# Changes to a nanobody modelled against a DUF6941 family protein

The target was a DUF6941 family protein from Bacillales, or possibly one domain of it. The site comprised several strands and neighbouring loops, with hydrophobic, polar and charged side chains.

Target sequence: MNSQLLCCDNIEFNKQESYHVLGRVINRLDISTMPKVIEFYVLIKLFDIEPNKTYEVELQLKDSEERLFSYTEKIILYNRRMPEQVQGVDFSTPMKAVITKCGNYNVELFIDGKIATSYPIYVCN

Starting nanobody sequence: QVQLVESGGGLVQAGGSLRLSCAASGSSISDYIMGWYRQAPGKQRELVAVIDTDGDTFYADSVEGRSTISSDNAKNTVYLQLSSLKPEDTAVYYCNAILPLYGQDYGGKGYWGQGTQVTVSS

Backbone model:
């Protein structure tokens, strides 16, 4: 199983045609004052998964000292790919946090309670 | 928010059929991705069948061609019809409801029933 994250300033899902439209991929967020509410969007991509299994995922936003700033509810994902395709699922979600200090942050993906991958974002002015 | 109660399990002979029911309360099943999963002793829980909010159905290979998932919105109930039952179909069968988040039909917040035992004798 493989997992990937992308953080964007916006993500929209087209339900009719089942695809994601990504805005700008971000590596930093500029803020003018603190404390500040930030919002960004995360695309979770799972692939090479077992077709008959559910996966419980959670995102956590932490600073360089591992302090938790935000987390999502646990989300159940499952394969919706056809048998001919590499089995997988894409899911996107907003994340919001109150930021009280500048620095490097990580968006961490947990799958079934185990960390799978992370995505660094620098936050400051 | 949604509560799920499975029924219709029991003992059946190989080659027989069963219809499982999942009665939902607290919310309309039309808002949820509804599914049936099963867990045999010592095995991981596995997908059997799913019906999404658009009515599209998906089946595990092991039950393809001998199972049907359906919903009755008026009764707020989801059914799983299993036919040509085999001893390897013996498991606890769980109803699942997934509330789609952000308009996405591939996942969301999950709710599980307590399960109903199906035992297939040879």
């Amino acid at each position: 199983m493989n997992s990937q994250l992308l953080c964007c300033d916006n993500i929209e899902f087209n339900k009719q045609e089942s695809y994601h439209v990504l805005g700008r991929v971000i590596n930093r967020l500029d803020i003018s004052t603190m404390p500040k509410v930030i919002e960004f969007y995360v695309l979770i991509k799972l692939f090479d998964i077992e077709p008959n299994k559910t996966y419980e995922v959670e995102l956590q936003l932490k600073d360089s000292e591992e302090r938790l700033f935000s987390y999502t509810e646990k989300i159940i994902l499952y394969n919706r790919r056809m048998p001919e395709q590499v089995q997988g699922v894409d899911f996107s979600t907003p994340m919001k946090a109150v930021i009280t200090k500048c620095g490097n942050y990580n968006v961490e993906l947990f799958i079934d309670g185990k960390i799978a991958t992370s995505y660094p974002i620098y936050v400051c002015n | 928010q949604v509560q799920l109660v499975e029924s219709g399990g029991g003992l059946v002979q190989a080659g027989g059929s069963l219809r499982l029911s999942c009665a939902a309360s607290g919310s309309s099943i039309s808002d949820y991705i509804m599914g049936w999963y099963r867990q045999a002793p010592g095995k991981q829980r596995e997908l059997v069948a799913v019906i999404d909010t658009d009515g599209d159905t998906f089946y595990a290979d092991s039950v393809e061609g001998r199972s049907t998932i359906s919903s009755d919105n008026a009764k707020n109930t989801v059914y799983l019809q299993l036919s040509s039952l085999k001893p390897e179909d013996t498991a606890v069968y769980y109803c699942n409801a997934i509330l789609p988040l952000y308009g996405q039909d591939y996942g969301g917040k999950g709710y599980w029933g307590q399960g109903t035992q199906v035992t297939v004798s040879s």

Every structure and binding outcome described here came from computation, and none was measured. Residues are numbered sequentially along each chain, without an antibody numbering scheme. Each design was made from, and compared with, the best one so far, called the working design.

## 1. Binder positions 102, 104 and 106

This design put proline in place of Tyr102, arginine in place of Gln104 and arginine in place of Tyr106, all in CDR3. Tyr102 had rested on target Thr93 and Pro94, and Tyr106 on Phe13, Arg80 and Val89. Gln104 had lain against target Phe13, Phe91 and Ser92, hydrogen bonding to the last.

The variant was predicted to be a severely compromised binder and was dropped. It had no reliable pose, so no single change could be blamed.

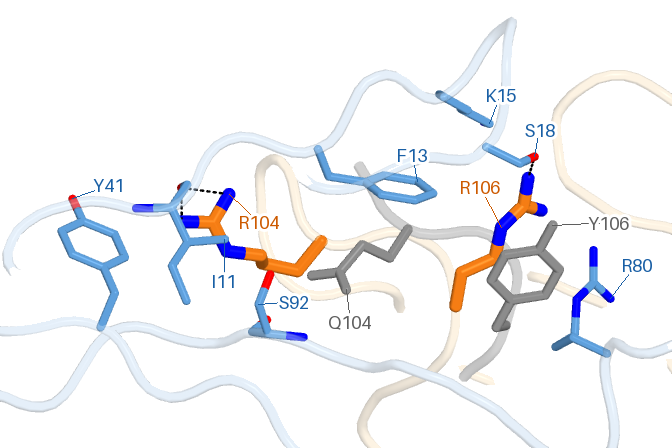
Arginine in place of Gln104 and Tyr106 near target Phe13, Arg80 and Ser92, with old side chains gray, new ones orange and target residues blue. Only one of the repeated predictions is pictured each time, with dashes for its possible hydrogen bonds; some don't hold up in repeat predictions, and the text doesn't count them.

## 2. Binder position 106

Arginine in place of Tyr106 was tried alone, removing the ring that lay against target Phe13, Arg80 and Val89.

After this change, the binder showed a predicted gain in affinity and became the working design. Arginine kept those contacts and added a hydrogen bond to target Ser18. Its long stem and polar tip apparently outweighed the like charges of nearby target Arg80 and Arg81. The first design's loss therefore probably arose at position 102 or 104.

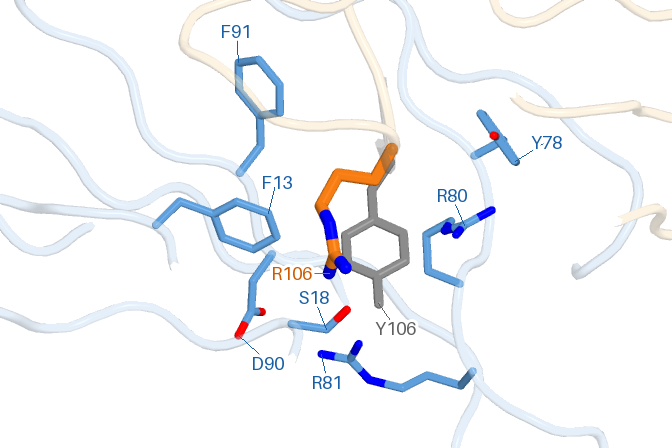
Arginine in place of Tyr106, with target Phe13, Ser18, Arg80 and Arg81.

## 3. Binder position 106

Aspartate in place of Arg106 reversed the charge of the residue touching target Phe13, Ser18, Arg80 and Val89.

So edited, the binder was expected to bind far less strongly, and Arg106 stayed. No dependable pose emerged. Although aspartate should complement the target's arginines, it probably lacked the reach and packing surface of tyrosine or arginine.

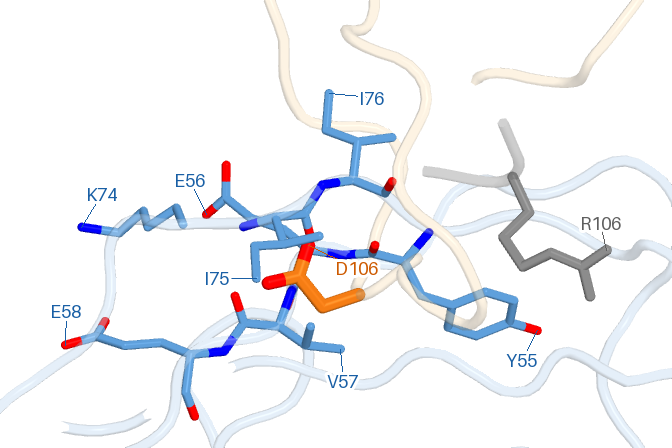
Aspartate in place of Arg106, shown with target Tyr55, Glu56, Lys74 and Ile76.

## 4. Binder positions 96 and 103

This design had phenylalanine in place of Asn96 and asparagine in place of Gly103, both in CDR3. Asn96 had only grazed target Ile76, and Gly103 had grazed Phe13 and Lys15.

Together, the changes improved predicted affinity and were carried forward. Phe96 made no persistent target contact, and Asn103 remained peripheral. Binder Asp52 gained a salt bridge to target Arg80, while binder Arg106 moved away from target Arg81 and Val89, and framework Tyr37 left target Thr54. The benefit may have been indirect and could not be assigned to either change.

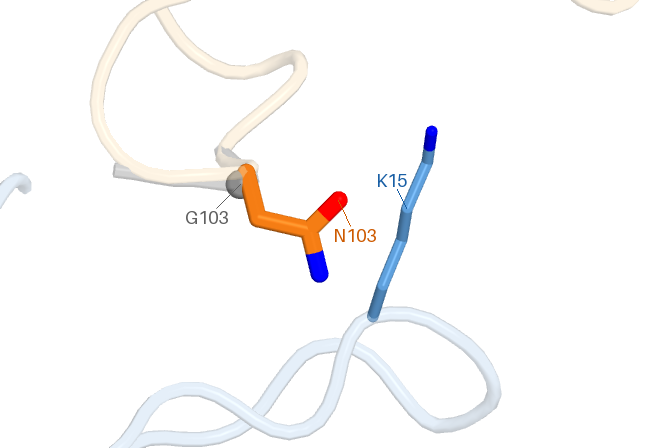
Asparagine in place of Gly103, with target Lys15.

## 5. Binder position 108

Arginine in place of Gly108 added a long side chain where CDR3 formed a backbone-to-backbone hydrogen bond with target Ile76.

The computed effect was a large reduction in binding, and glycine was retained. The complex could not be modelled reliably. Such close pairing with a target strand may have left no room for arginine.

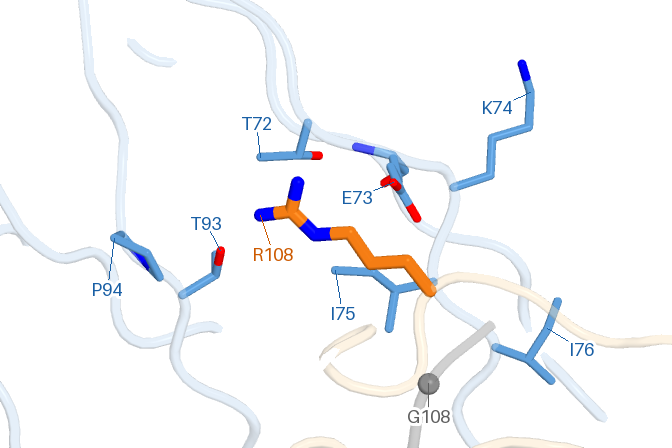
Arginine in place of Gly108, with target Lys74, Ile75 and Ile76.

## 6. Binder positions 58, 103 and 109

The changes were asparagine in place of Phe58 in CDR2, glycine in place of Asn103 and arginine in place of Lys109. The old residues had only skimmed the target: Phe58 at Pro51 and Asn52, Asn103 at Phe13 and Lys15, and Lys109 at Glu73 and Lys74.

Against the working design, predicted binding was stronger, and all three changes were adopted. Arg109 formed a salt bridge with target Glu73, Asn58 had no lasting contact, and Gly103 stayed marginal. Binder Arg106 recovered target Val89 but lost its bond to Ser18. The salt bridge was a plausible contributor, though this design did not isolate it.

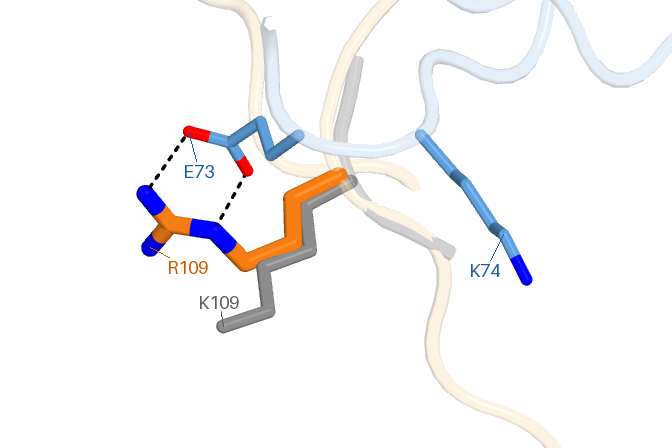
Arginine in place of Lys109, with target Glu73 and Lys74.

## 7. Binder positions 108 and 110

This design carried alanine in place of Gly108 and aspartate in place of Gly110. The first glycine had bonded to the backbone of target Ile76, which the second only brushed.

The variant behaved in the model as a much poorer binder and was discarded. No trustworthy pose was found. Either change could have crowded the strand or restricted a backbone shape that needed glycine.

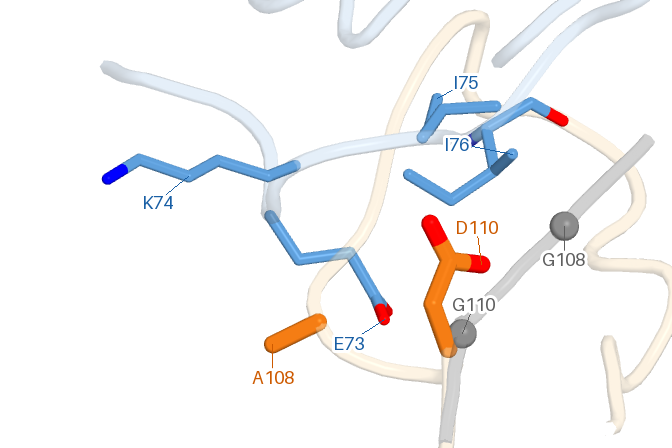
Alanine in place of Gly108 and aspartate in place of Gly110, with target Ile75 and Ile76.

## 8. Binder positions 52, 104 and 109

The changes were asparagine in place of Asp52 in CDR2, leucine in place of Gln104 and tyrosine in place of Arg109. Asp52 and Arg109 had formed salt bridges with target Arg80 and Glu73, respectively, and Gln104 had hydrogen bonded to Ser92.

After these changes, the binder showed a steep loss in predicted affinity, and none was kept. Its placement was uncertain. Removing both charges and the glutamine amide probably cost several polar anchors at once.

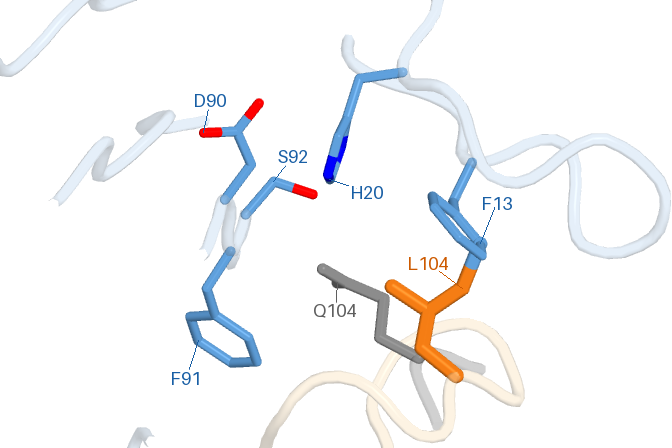
Leucine in place of Gln104, with target Phe13, Phe91 and Ser92.

## 9. Binder positions 103 and 107

This design had glutamate in place of Gly103 and valine in place of Gly107. Gly103 had lightly touched target Phe13 and Lys15, and Gly107 had done likewise at Ile75, Ile76, Leu77 and Phe91.

With these changes, the binder was predicted to bind much less strongly and was set aside. No convincing pose resulted. Position 103 had already accepted asparagine, so crowding by the branched valine was plausible, although glutamate could also have been responsible.

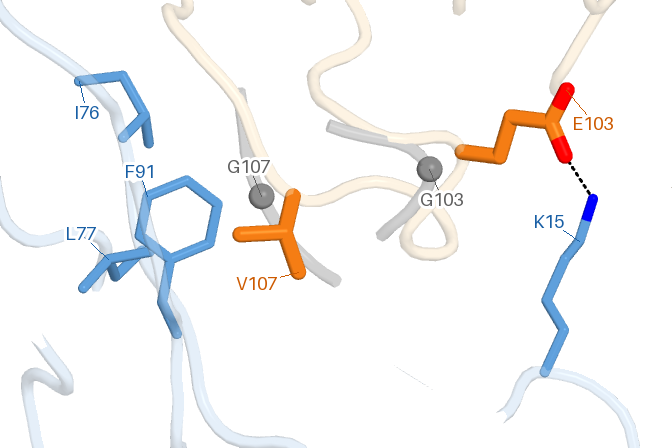
Glutamate in place of Gly103 and valine in place of Gly107, with target Lys15, Ile76, Leu77 and Phe91.

## 10. Binder positions 52 and 108

Phenylalanine in place of Asp52 was combined with lysine in place of Gly108. The old residues had supplied the salt bridge to target Arg80 and the backbone bond to Ile76.

The pair greatly compromised computed affinity and was rejected. The model gave no reliable arrangement. Lysine may have obstructed strand pairing, as arginine seemed to, leaving the cost of losing Asp52 unresolved.

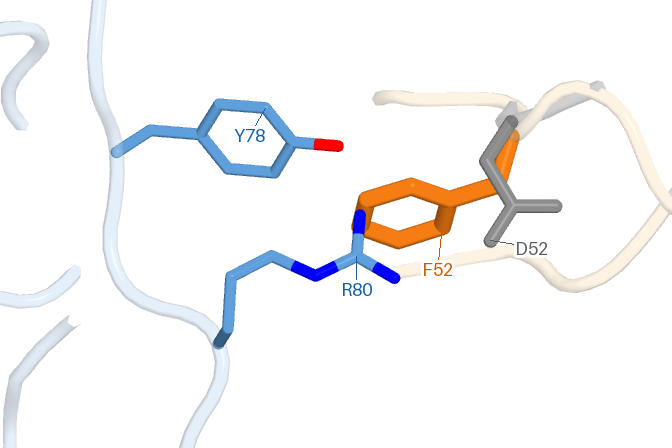
Phenylalanine in place of Asp52, with target Tyr78 and Arg80.

## 11. Binder position 101

Glutamate in place of Leu101 changed a CDR3 side chain that had rested against target Glu73.

The predicted effect was to reduce binding sharply, so leucine remained. Glu101 only grazed target Phe91. Binder Arg109 gained packing against target Glu73, but binder Ile33 lost target Tyr78, and Arg106 lost Val89. Repulsion between the two glutamates, together with lost leucine packing, may have shifted the interface.

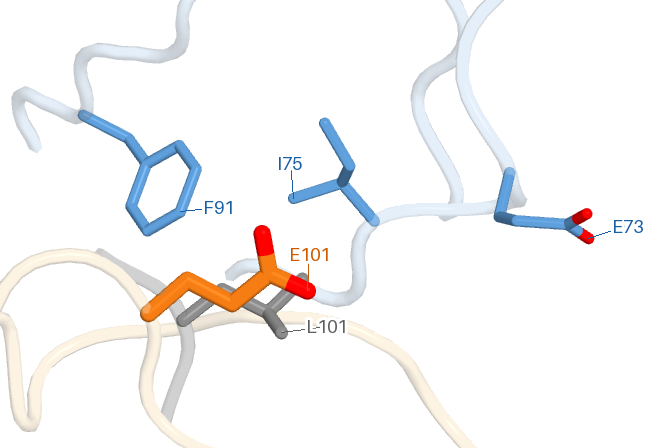
Glutamate in place of Leu101, with target Glu73, Ile75 and Phe91.

## 12. Binder position 109

Glycine in place of Arg109 removed the side chain that formed a salt bridge with target Glu73.

Beside the working design, predicted binding was far weaker, and arginine was kept. The pose was not dependable. Since lysine had also served here, a long, positive side chain appeared important, though added loop flexibility might have contributed.

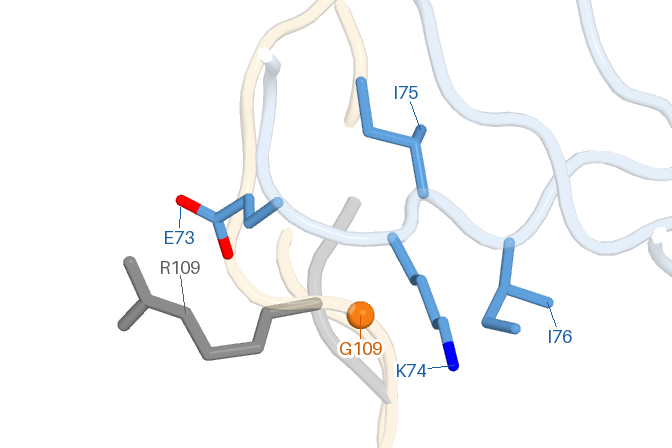
Glycine in place of Arg109, with target Glu73 and Lys74.

## 13. Binder position 108

Serine in place of Gly108 put a small polar group at the backbone contact with target Ile76.

This variant was modelled as a greatly compromised binder and was not retained. It had no credible pose. Even a small side chain apparently did not fit, suggesting a need for glycine's minimal size or backbone freedom.

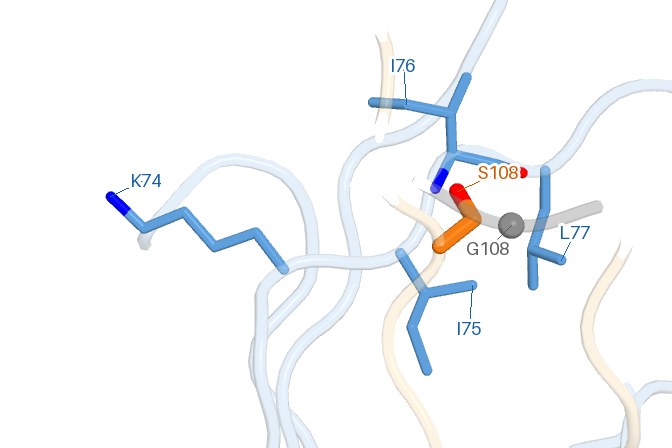
Serine in place of Gly108, with target Ile75, Ile76 and Leu77.

## 14. Binder position 104

Lysine in place of Gln104 replaced the amide that lay against target Phe13 and Phe91 and hydrogen bonded to Ser92, including its backbone.

After this change, predicted affinity fell heavily, and glutamine stayed. Lysine still touched both phenylalanines but lost all contact with Ser92. Packing alone seemed insufficient, consistent with the earlier designs carrying arginine or leucine here.

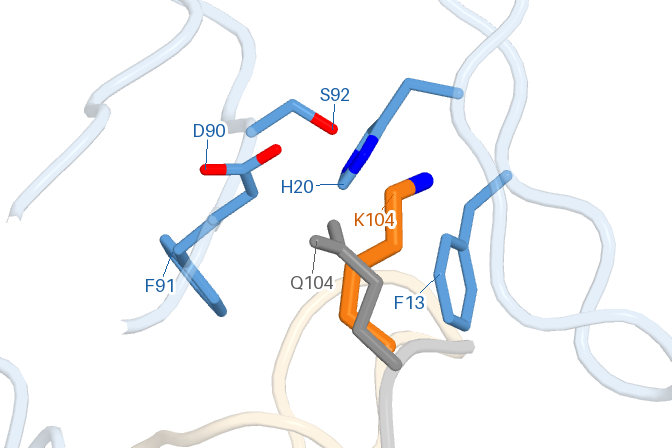
Lysine in place of Gln104, with target Phe13, Phe91 and Ser92.

## 15. Binder positions 101, 102 and 105

This design had tyrosine in place of Leu101, aspartate in place of Tyr102 and asparagine in place of Asp105. Leu101 had contacted target Glu73, Tyr102 had covered Phe91, Thr93 and Pro94, and the backbone of Asp105 had hydrogen bonded to Arg80.

So changed, the binder was expected to bind far less strongly and was dropped. No reliable pose was obtained. Loss of the Tyr102 ring was one possible cause, but the three effects could not be separated.

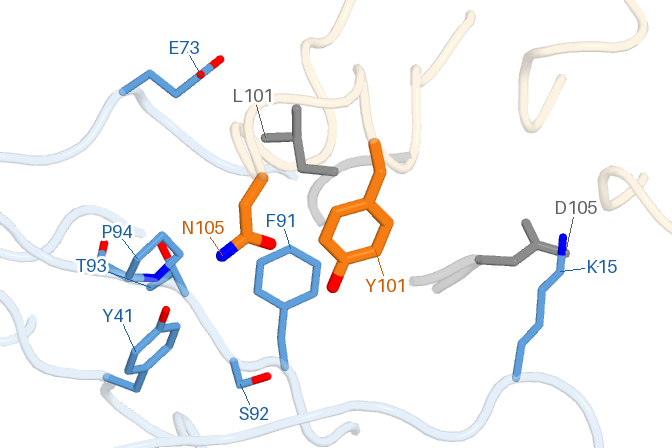
Tyrosine in place of Leu101 and asparagine in place of Asp105, with target Glu73, Phe91, Thr93 and Pro94.

## The final design and the target's preferences

Design 6 was best overall, with a confidently modelled interface and far better predicted binding than the start. It differed from the starting nanobody at Asn58, Phe96, Arg106 and Arg109.

Final sequence: QVQLVESGGGLVQAGGSLRLSCAASGSSISDYIMGWYRQAPGKQRELVAVIDTDGDTNYADSVEGRSTISSDNAKNTVYLQLSSLKPEDTAVYYCFAILPLYGQDRGGRGYWGQGTQVTVSS

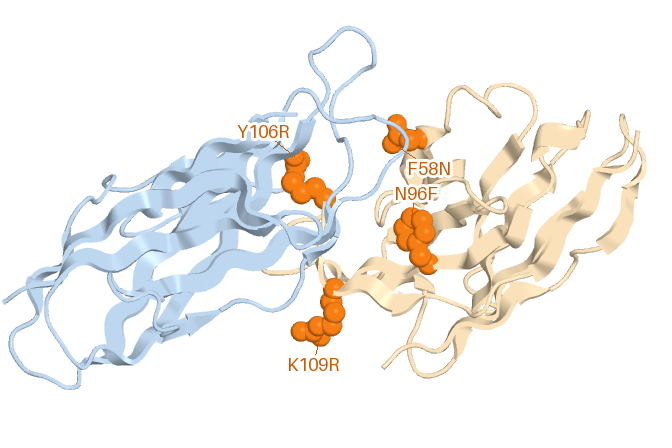
The final complex, with the target pale blue, the binder pale orange and side chains differing from the start as orange spheres.

The predictions favored an interface carried mainly by CDR3. They called for glycine at binder position 108 to pair with the backbone of target Ile76, and glutamine at 104 to bond with Ser92. They also favored a long side chain at 106 against Phe13 and Val89, preferably arginine, a positive one at 109 for Glu73, and leucine over glutamate at 101.

Binder Asp52, paired with target Arg80, and Tyr102, over target Phe91, Thr93 and Pro94, also appeared worth keeping, although neither was changed alone. Binder Ile33, Leu47, Val50, Ile98 and Trp112 supplied untested contacts around target Asn52, Thr54, Ile76 and Tyr78. The predictions argued against adding side chains at 108, stripping the one at 109, losing the amide at 104, or placing acids at 101 or 106.